# An antibody Fv against the gluconate operon repressor

A phenylalanine at the end of a helix, just ahead of a short Ser-Val-Ser loop, marks this site on the GntR-type helix-turn-helix domain of the Bacillus licheniformis gluconate operon transcriptional repressor. Every structure and binding outcome described here is computed rather than measured.

Target sequence: ASTGVRVACELRMRIISGLIESGTILSENKLAAEFSVSRSPIREALKILASEKIIRLERMGAVVIGL

Starting design: VH: QVQLVQSGAEVKKPGSSVKVSCKASGYTFTDYEMHWVRQAPGQGLEWMGEIDPEDGYTDYNQRFKGRVTITADESTSTAYMELSSLRSEDTAVYYCARALGEDTPNIGIWGQGTLVTVSS VL: DIVMTQTPLSLSVTPGQPASISCRSSQSVLNGFGENQLHWYLQKPGQSPQLLIYEASNRASGVPDRFSGSGSGTDFTLKISRVEAEDVGVYYCMQSRQTPRTFGQGTKLEIK

Here is the predicted structure of the unmutated complex.
Amino acid sequence: ASTGVRVACELRMRIISGLIESGTILSENKLAAEFSVSRSPIREALKILASEKIIRLERMGAVVIGL
Amino acid sequence: QVQLVQSGAEVKKPGSSVKVSCKASGYTFTDYEMHWVRQAPGQGLEWMGEIDPEDGYTDYNQRFKGRVTITADESTSTAYMELSSLRSEDTAVYYCARALGEDTPNIGIWGQGTLVTVSS
Amino acid sequence: DIVMTQTPLSLSVTPGQPASISCRSSQSVLNGFGENQLHWYLQKPGQSPQLLIYEASNRASGVPDRFSGSGSGTDFTLKISRVEAEDVGVYYCMQSRQTPRTFGQGTKLEIK
């Protein structure tokens, strides 16, 4: 699976399990650092999660909506 | 085959600038980050910074911030590193180095190195 | 900055004998995937560095299986099961967990 899909899967699991709460602000730069990846796969992951309506895209990041 | 071919050796005076080029071939230039690493004579490796050629985003070692500028030209598949206000301590071999994989920050493929000598 | 400390700094080995190099980081290099952002390079005399091991334990393409890496978090080891003459050079560990990316001081391996 692509790096972006891998990041999306990990973030989805954290959101579903409650490790990341609704309203949390996700930063592209902080996520890239956390997963040791460039920003491109982070943007891909956030687009995936936004299409699933788990997050709302923002400039340079996202806000967690939740289930 | 992946290749990184760097510009030739340079001799510079203190206070001047140097711009080293790194021509990439054998892969999709914008899919991999490019790093710059230097090595002073008889010394270890020192990371200077990196660029994502897709969008031009850079991250620099703070030891060089303000003096180093890293750029990439997609149309020629060439990365550049410019170091300004040169001092004798900047005498080193400068390497460009490509990430091992797409989207990873590690280093896999190294250029041949460019010797920059700063002397008065 | 994450400080990478290598030991020993110099190593003299009889051909055919094993060698072991340690690398310690001042903080964990595990990322959010649980992958160790720790890599090993060899710089042979007069050459550019070359990748040996990535993510602590994976051999890069073309690297002989006498090279192995182990460890996690902050403590890492590179082992050469039987040292050969072509293994002479300086070995560096490097962390990619955060910027600035940082290298260990290097371990010079010589044949005695």

Binder residues carry the label VH or VL, and unlabelled residues belong to the target. Numbering runs sequentially along each chain and follows no antibody scheme. Each trial mutates the working design, meaning the best so far.

## CDR-L1 and the patch around Phe35

Trial 1 combines VH P105T, VL F33D and VL E35Y. VH Pro105 rests on Ser36, VL Phe33 lies against Arg6, Val7 and Phe35, and VL Glu35 forms a salt bridge with Arg6. The predicted call is worse, and the mutations are dropped. No reliable pose emerges. A carboxylate against a largely nonpolar patch is a plausible cause, but the mutations cannot be judged separately.

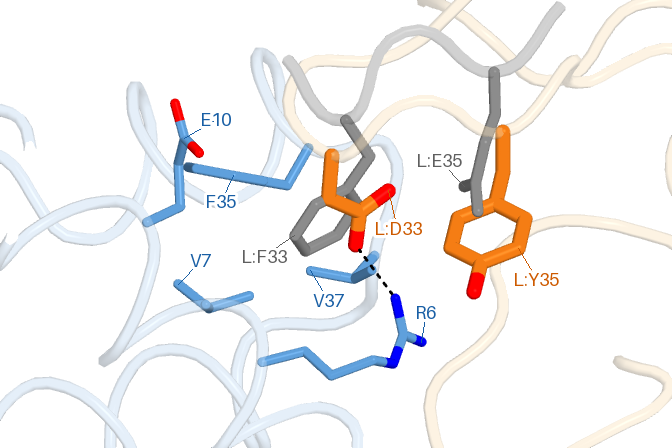
VL F33D and E35Y near Arg6, Val7 and Phe35, with old side chains gray, new ones orange and target residues blue. Here and below, any dashes link polar atoms that lie close in one sampled model; some don't hold up in repeat predictions, and the text doesn't count them.

Trial 2 makes VL F33L alone, replacing the ring that meets Arg6, Val7 and Phe35. Modelled in complex with the target, the variant seems no different as a binder and is not kept. Leucine holds the same contacts and also reaches Glu10, suggesting that the patch does not require an aromatic partner.

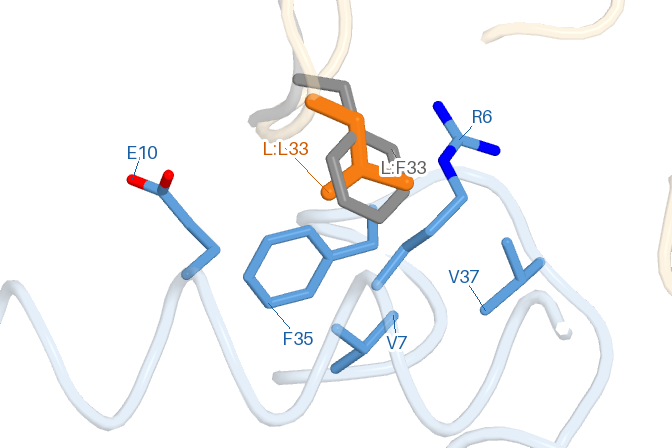
VL F33L with Arg6, Val7, Glu10 and Phe35.

Trial 3 pairs VL F33E, at the same patch, with VL Q37H, where glutamine leans on Ser36. The variant should bind far less tightly than the working design, which stays. It cannot be placed with confidence. Burying an acid may be costly, though the histidine could share the blame.

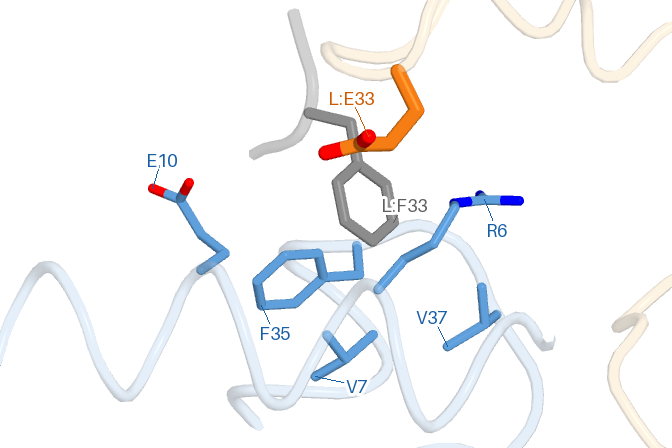
VL F33E with Arg6, Val7, Glu10 and Phe35.

Trial 4 makes VL Q37R, over Ser36, and VL R101K, where arginine has no lasting target contact. This binder is predicted to engage the target about as tightly as the working design does, and is set aside. VL Arg37 hydrogen-bonds to the backbone of Phe35 and Ser36, and VH Tyr57 to Asn29. However, VH Asp55 loses its salt bridge to Arg43 and nears the like-charged Glu28, so gains and losses may cancel.

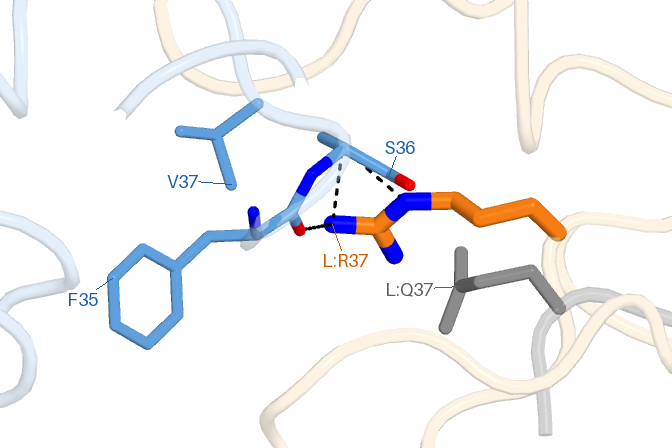
VL Q37R with Phe35, Ser36 and Val37.

Trial 5 joins VL F33L, on the Phe35 patch, to VL E35I, which replaces the salt-bridge partner of Arg6. With these mutations, predicted binding holds steady, and neither is kept. Leucine still meets Val7 and Phe35, isoleucine only grazes Arg6, and VH Asp103 loses its backbone hydrogen bond with Ser38. The Arg6 salt bridge appears dispensable here.

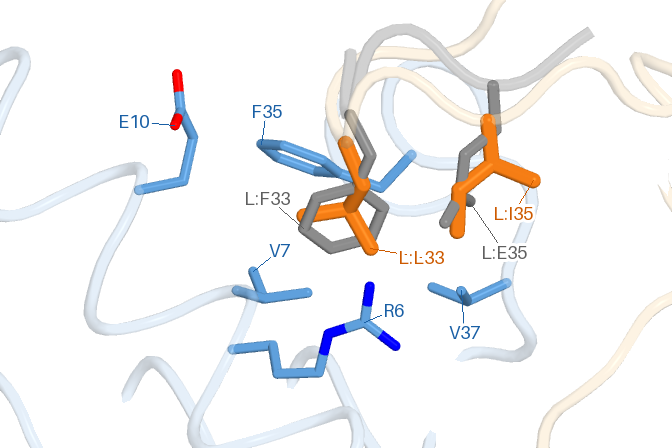
VL F33L and E35I with Arg6, Val7 and Phe35.

## CDR-H3 and CDR-L1 along the Ser36 loop

Trial 6 makes VH E102W, VH D103E and VL F33Y. VH Glu102 has no stable contact, VH Asp103 touches Thr3 and Pro41 and pairs backbones with Ser38, and VL Phe33 covers the Phe35 patch. The computed call is far worse, so the working design stands. The pose is too uncertain to show whether the bulky tryptophan, the longer acid or the added hydroxyl is responsible.

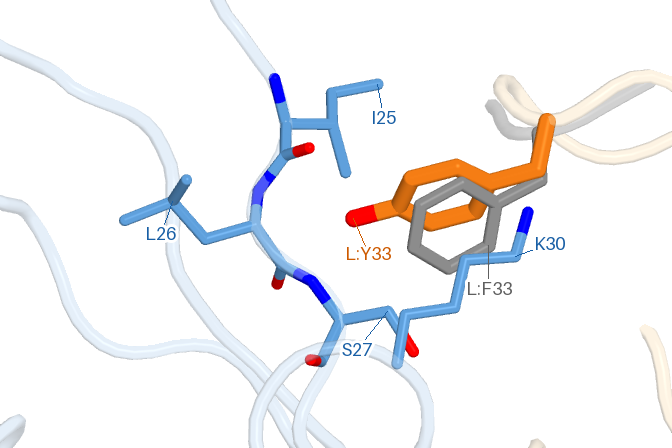
VL F33Y with Ile25, Leu26, Ser27 and Lys30, the old binder laid onto the new pose.

Trial 7 makes VL Q37M, replacing the glutamine against Ser36. In the modelled complex, the variant is seemingly a stronger binder, and it becomes the working design. Methionine keeps the Ser36 contact, and VH Tyr57 gains a hydrogen bond to Asn29. A nonpolar side chain may be cheaper to bury here than a polar one that makes no hydrogen bond to the target.

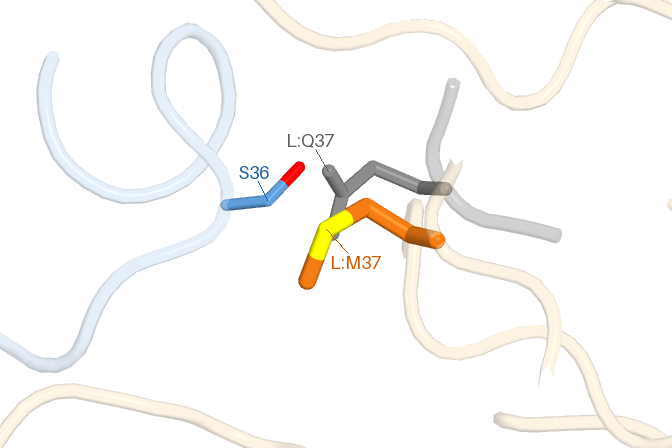
VL Q37M beside Ser36.

Trial 8 combines VH E33L, VH P105V and VL F33L. The old residues touch Ser38, Ser36 and the Phe35 patch, respectively. The variant should bind far more tightly than the working design, and all three mutations carry forward. VH Val105 reaches Val37 as well as Ser36, VL Leu33 holds the patch, and VH Leu33 has no consistent contact. Salt bridges appear from VH Asp52 to Arg39 and from VH Glu54 to Arg43. Broader packing on the loop and better charge pairing may both help, but this trial credits no single mutation.

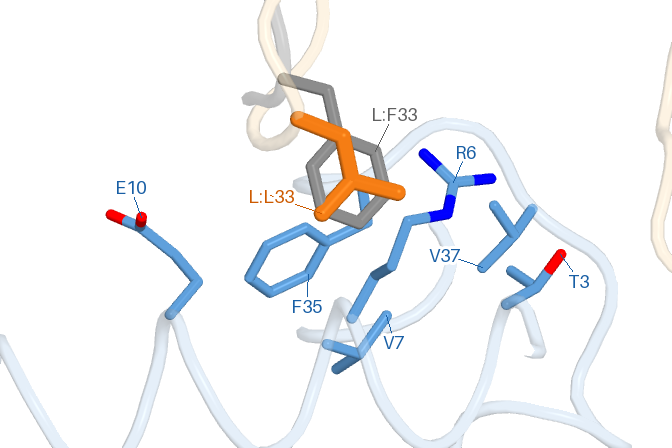
VL F33L with Thr3, Arg6, Val7 and Phe35.

Trial 9 makes VH E102K, VL G32S and VL L33F. VH Glu102 now has a backbone hydrogen bond to Ser38, VL Gly32 pairs backbones with Glu34, and VL Leu33 sits on the patch. The binder is expected to engage the target about as tightly as the working design, which is retained. VL Ser32 adds hydrogen bonds to Arg14 and Glu34, and phenylalanine matches leucine's contacts. VH Lys102 lets go of Ser38, and the salt bridges gained in trial 8 vanish, perhaps offsetting the additions.

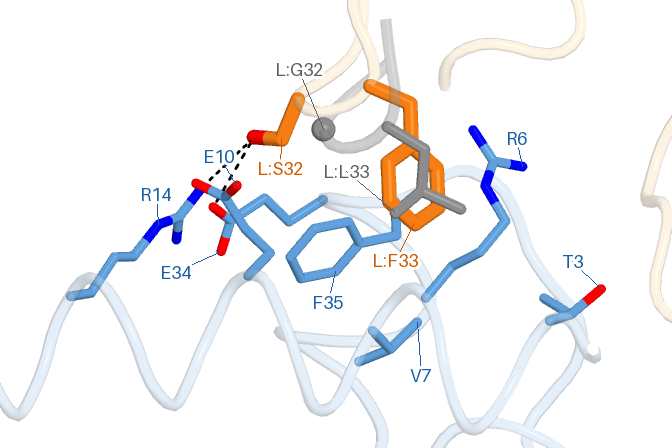
VL L33F and G32S with Arg6, Val7, Arg14, Glu34 and Phe35.

Trial 10 makes VL M37L, again at the contact with Ser36. With leucine, modelled binding holds steady, and methionine stays. Leucine also rests on Ser36, although VH contacts with Arg39 loosen and VL Gly32 loses its bond to Glu34. Either nonpolar side chain seems to serve.

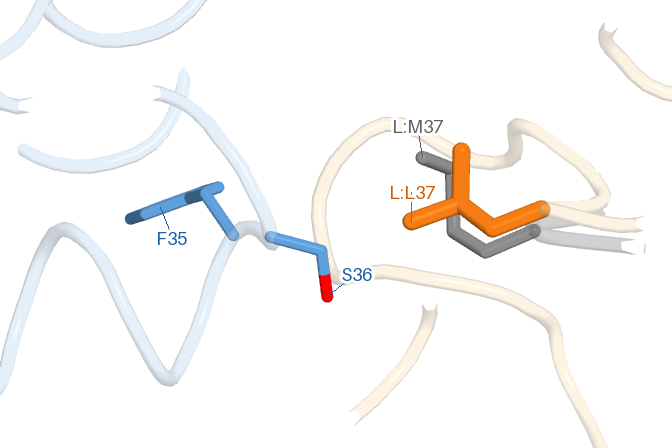
VL M37L with Phe35 and Ser36.

## The VH loops near Ser38 and the VL side of the site

Trial 11 combines VH E54W, VH V105H and VL L33D. VH Glu54 pairs with Arg43, VH Val105 lies on Ser36 and Val37, and VL Leu33 meets Arg6, Val7 and Phe35. The predicted call is far worse, and all are discarded. No dependable pose is found. Every variant with an acid at VL 33 fares poorly, which suggests a mismatch with the patch, although each carries other mutations too.

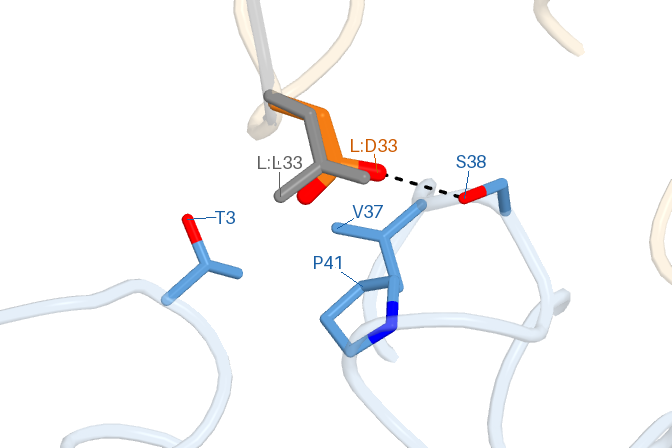
VL L33D with Thr3, Val37, Ser38 and Pro41, the old binder laid onto the new pose.

Trial 12 makes VH T104S, where threonine only brushes Ser38, and VH N106I, where asparagine has no regular partner on the target. Modelled in the complex, the variant seems a slightly stronger binder, and both mutations are kept. Serine likewise just skims Ser38, and isoleucine makes no lasting contact. Elsewhere, VL Arg97 gains a salt bridge to Glu34, while VH Asp52 loses its packing against Arg39. The mutated residues' own contacts do not explain the gain.

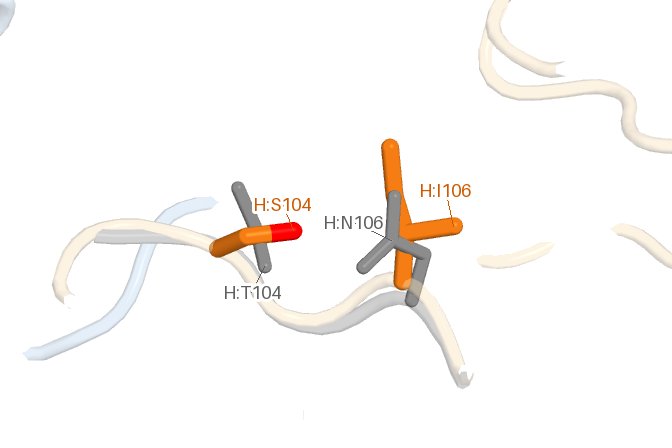
VH T104S and N106I, with no target residue close enough to be drawn.

Trial 13 makes the reversion VH L33E, where leucine now lies against Ser38. The variant should bind slightly less tightly than the working design, so leucine stays. Glutamate hardly reaches Ser38. This isolates a small preference for leucine, possibly because it packs there without the cost of burying a charge.

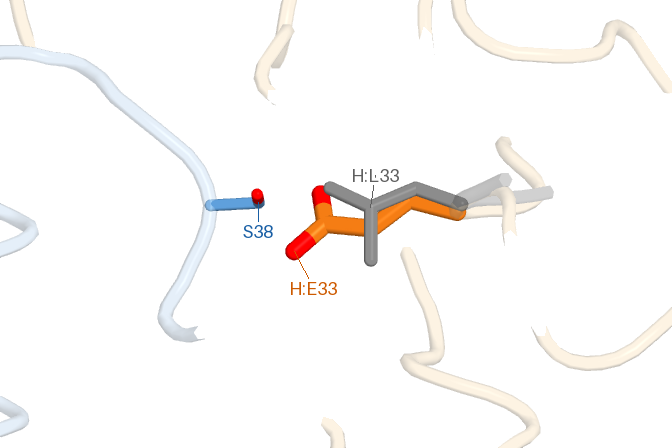
VH L33E beside Ser38.

Trial 14 makes VL L33G, removing the side chain that meets Arg6, Val7 and Phe35. This binder is predicted to engage the target less tightly than the working design does, and is dropped. Glycine scarcely touches Phe35, and the salt bridges from VL Glu35 to Arg6 and VH Asp55 to Arg43 are lost. Nonpolar bulk here probably helps seat the rest of the interface.

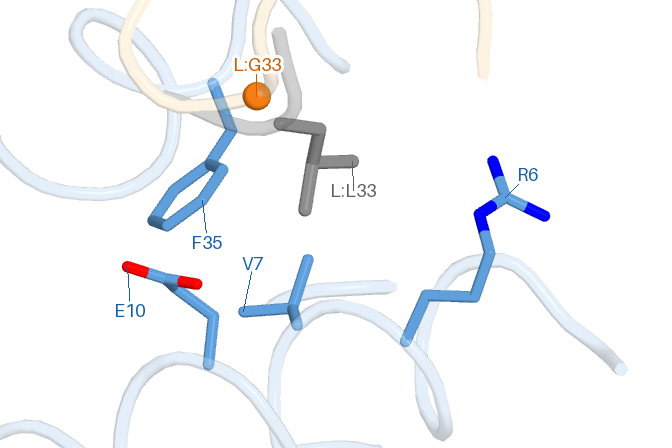
VL L33G with Arg6, Val7, Glu10 and Phe35.

## The whole interface

The best design comes from trial 12 and carries VH E33L, T104S, P105V and N106I with VL F33L and Q37M. It is predicted to bind far better than the starting design, with a confidently modelled interface.

Final design: VH: QVQLVQSGAEVKKPGSSVKVSCKASGYTFTDYLMHWVRQAPGQGLEWMGEIDPEDGYTDYNQRFKGRVTITADESTSTAYMELSSLRSEDTAVYYCARALGEDSVIIGIWGQGTLVTVSS VL: DIVMTQTPLSLSVTPGQPASISCRSSQSVLNGLGENMLHWYLQKPGQSPQLLIYEASNRASGVPDRFSGSGSGTDFTLKISRVEAEDVGVYYCMQSRQTPRTFGQGTKLEIK

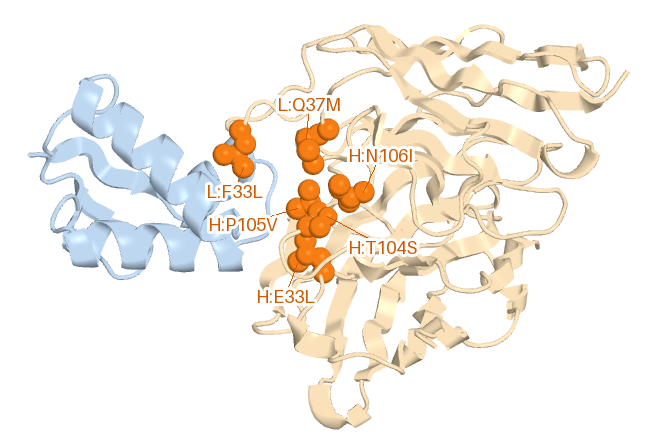
The final complex, with the target pale blue, the binder pale orange and side chains that differ from the start as orange spheres.

The predictions favor nonpolar side chains around Phe35 and the following loop: leucine or phenylalanine at VL 33, methionine or leucine at VL 37 and, slightly, leucine at VH 33. Valine at VH 105 fits this pattern but is never tested alone. Around that core, the modelled interface retains backbone-level hydrogen bonds from VL Asn31, VL Gly32 and VH Asp103, acids at VH 52 and 55 facing Arg39 and Arg43, and VL Arg97 facing Glu34.

Extra hydrogen bonds bring no predicted gain in variants that also lose salt bridges. The predictions disfavor glycine at VL 33 and, less certainly, an acid there. The combinations that place tryptophan at VH 54 or 102, or polar residues at VH 105, are also best avoided.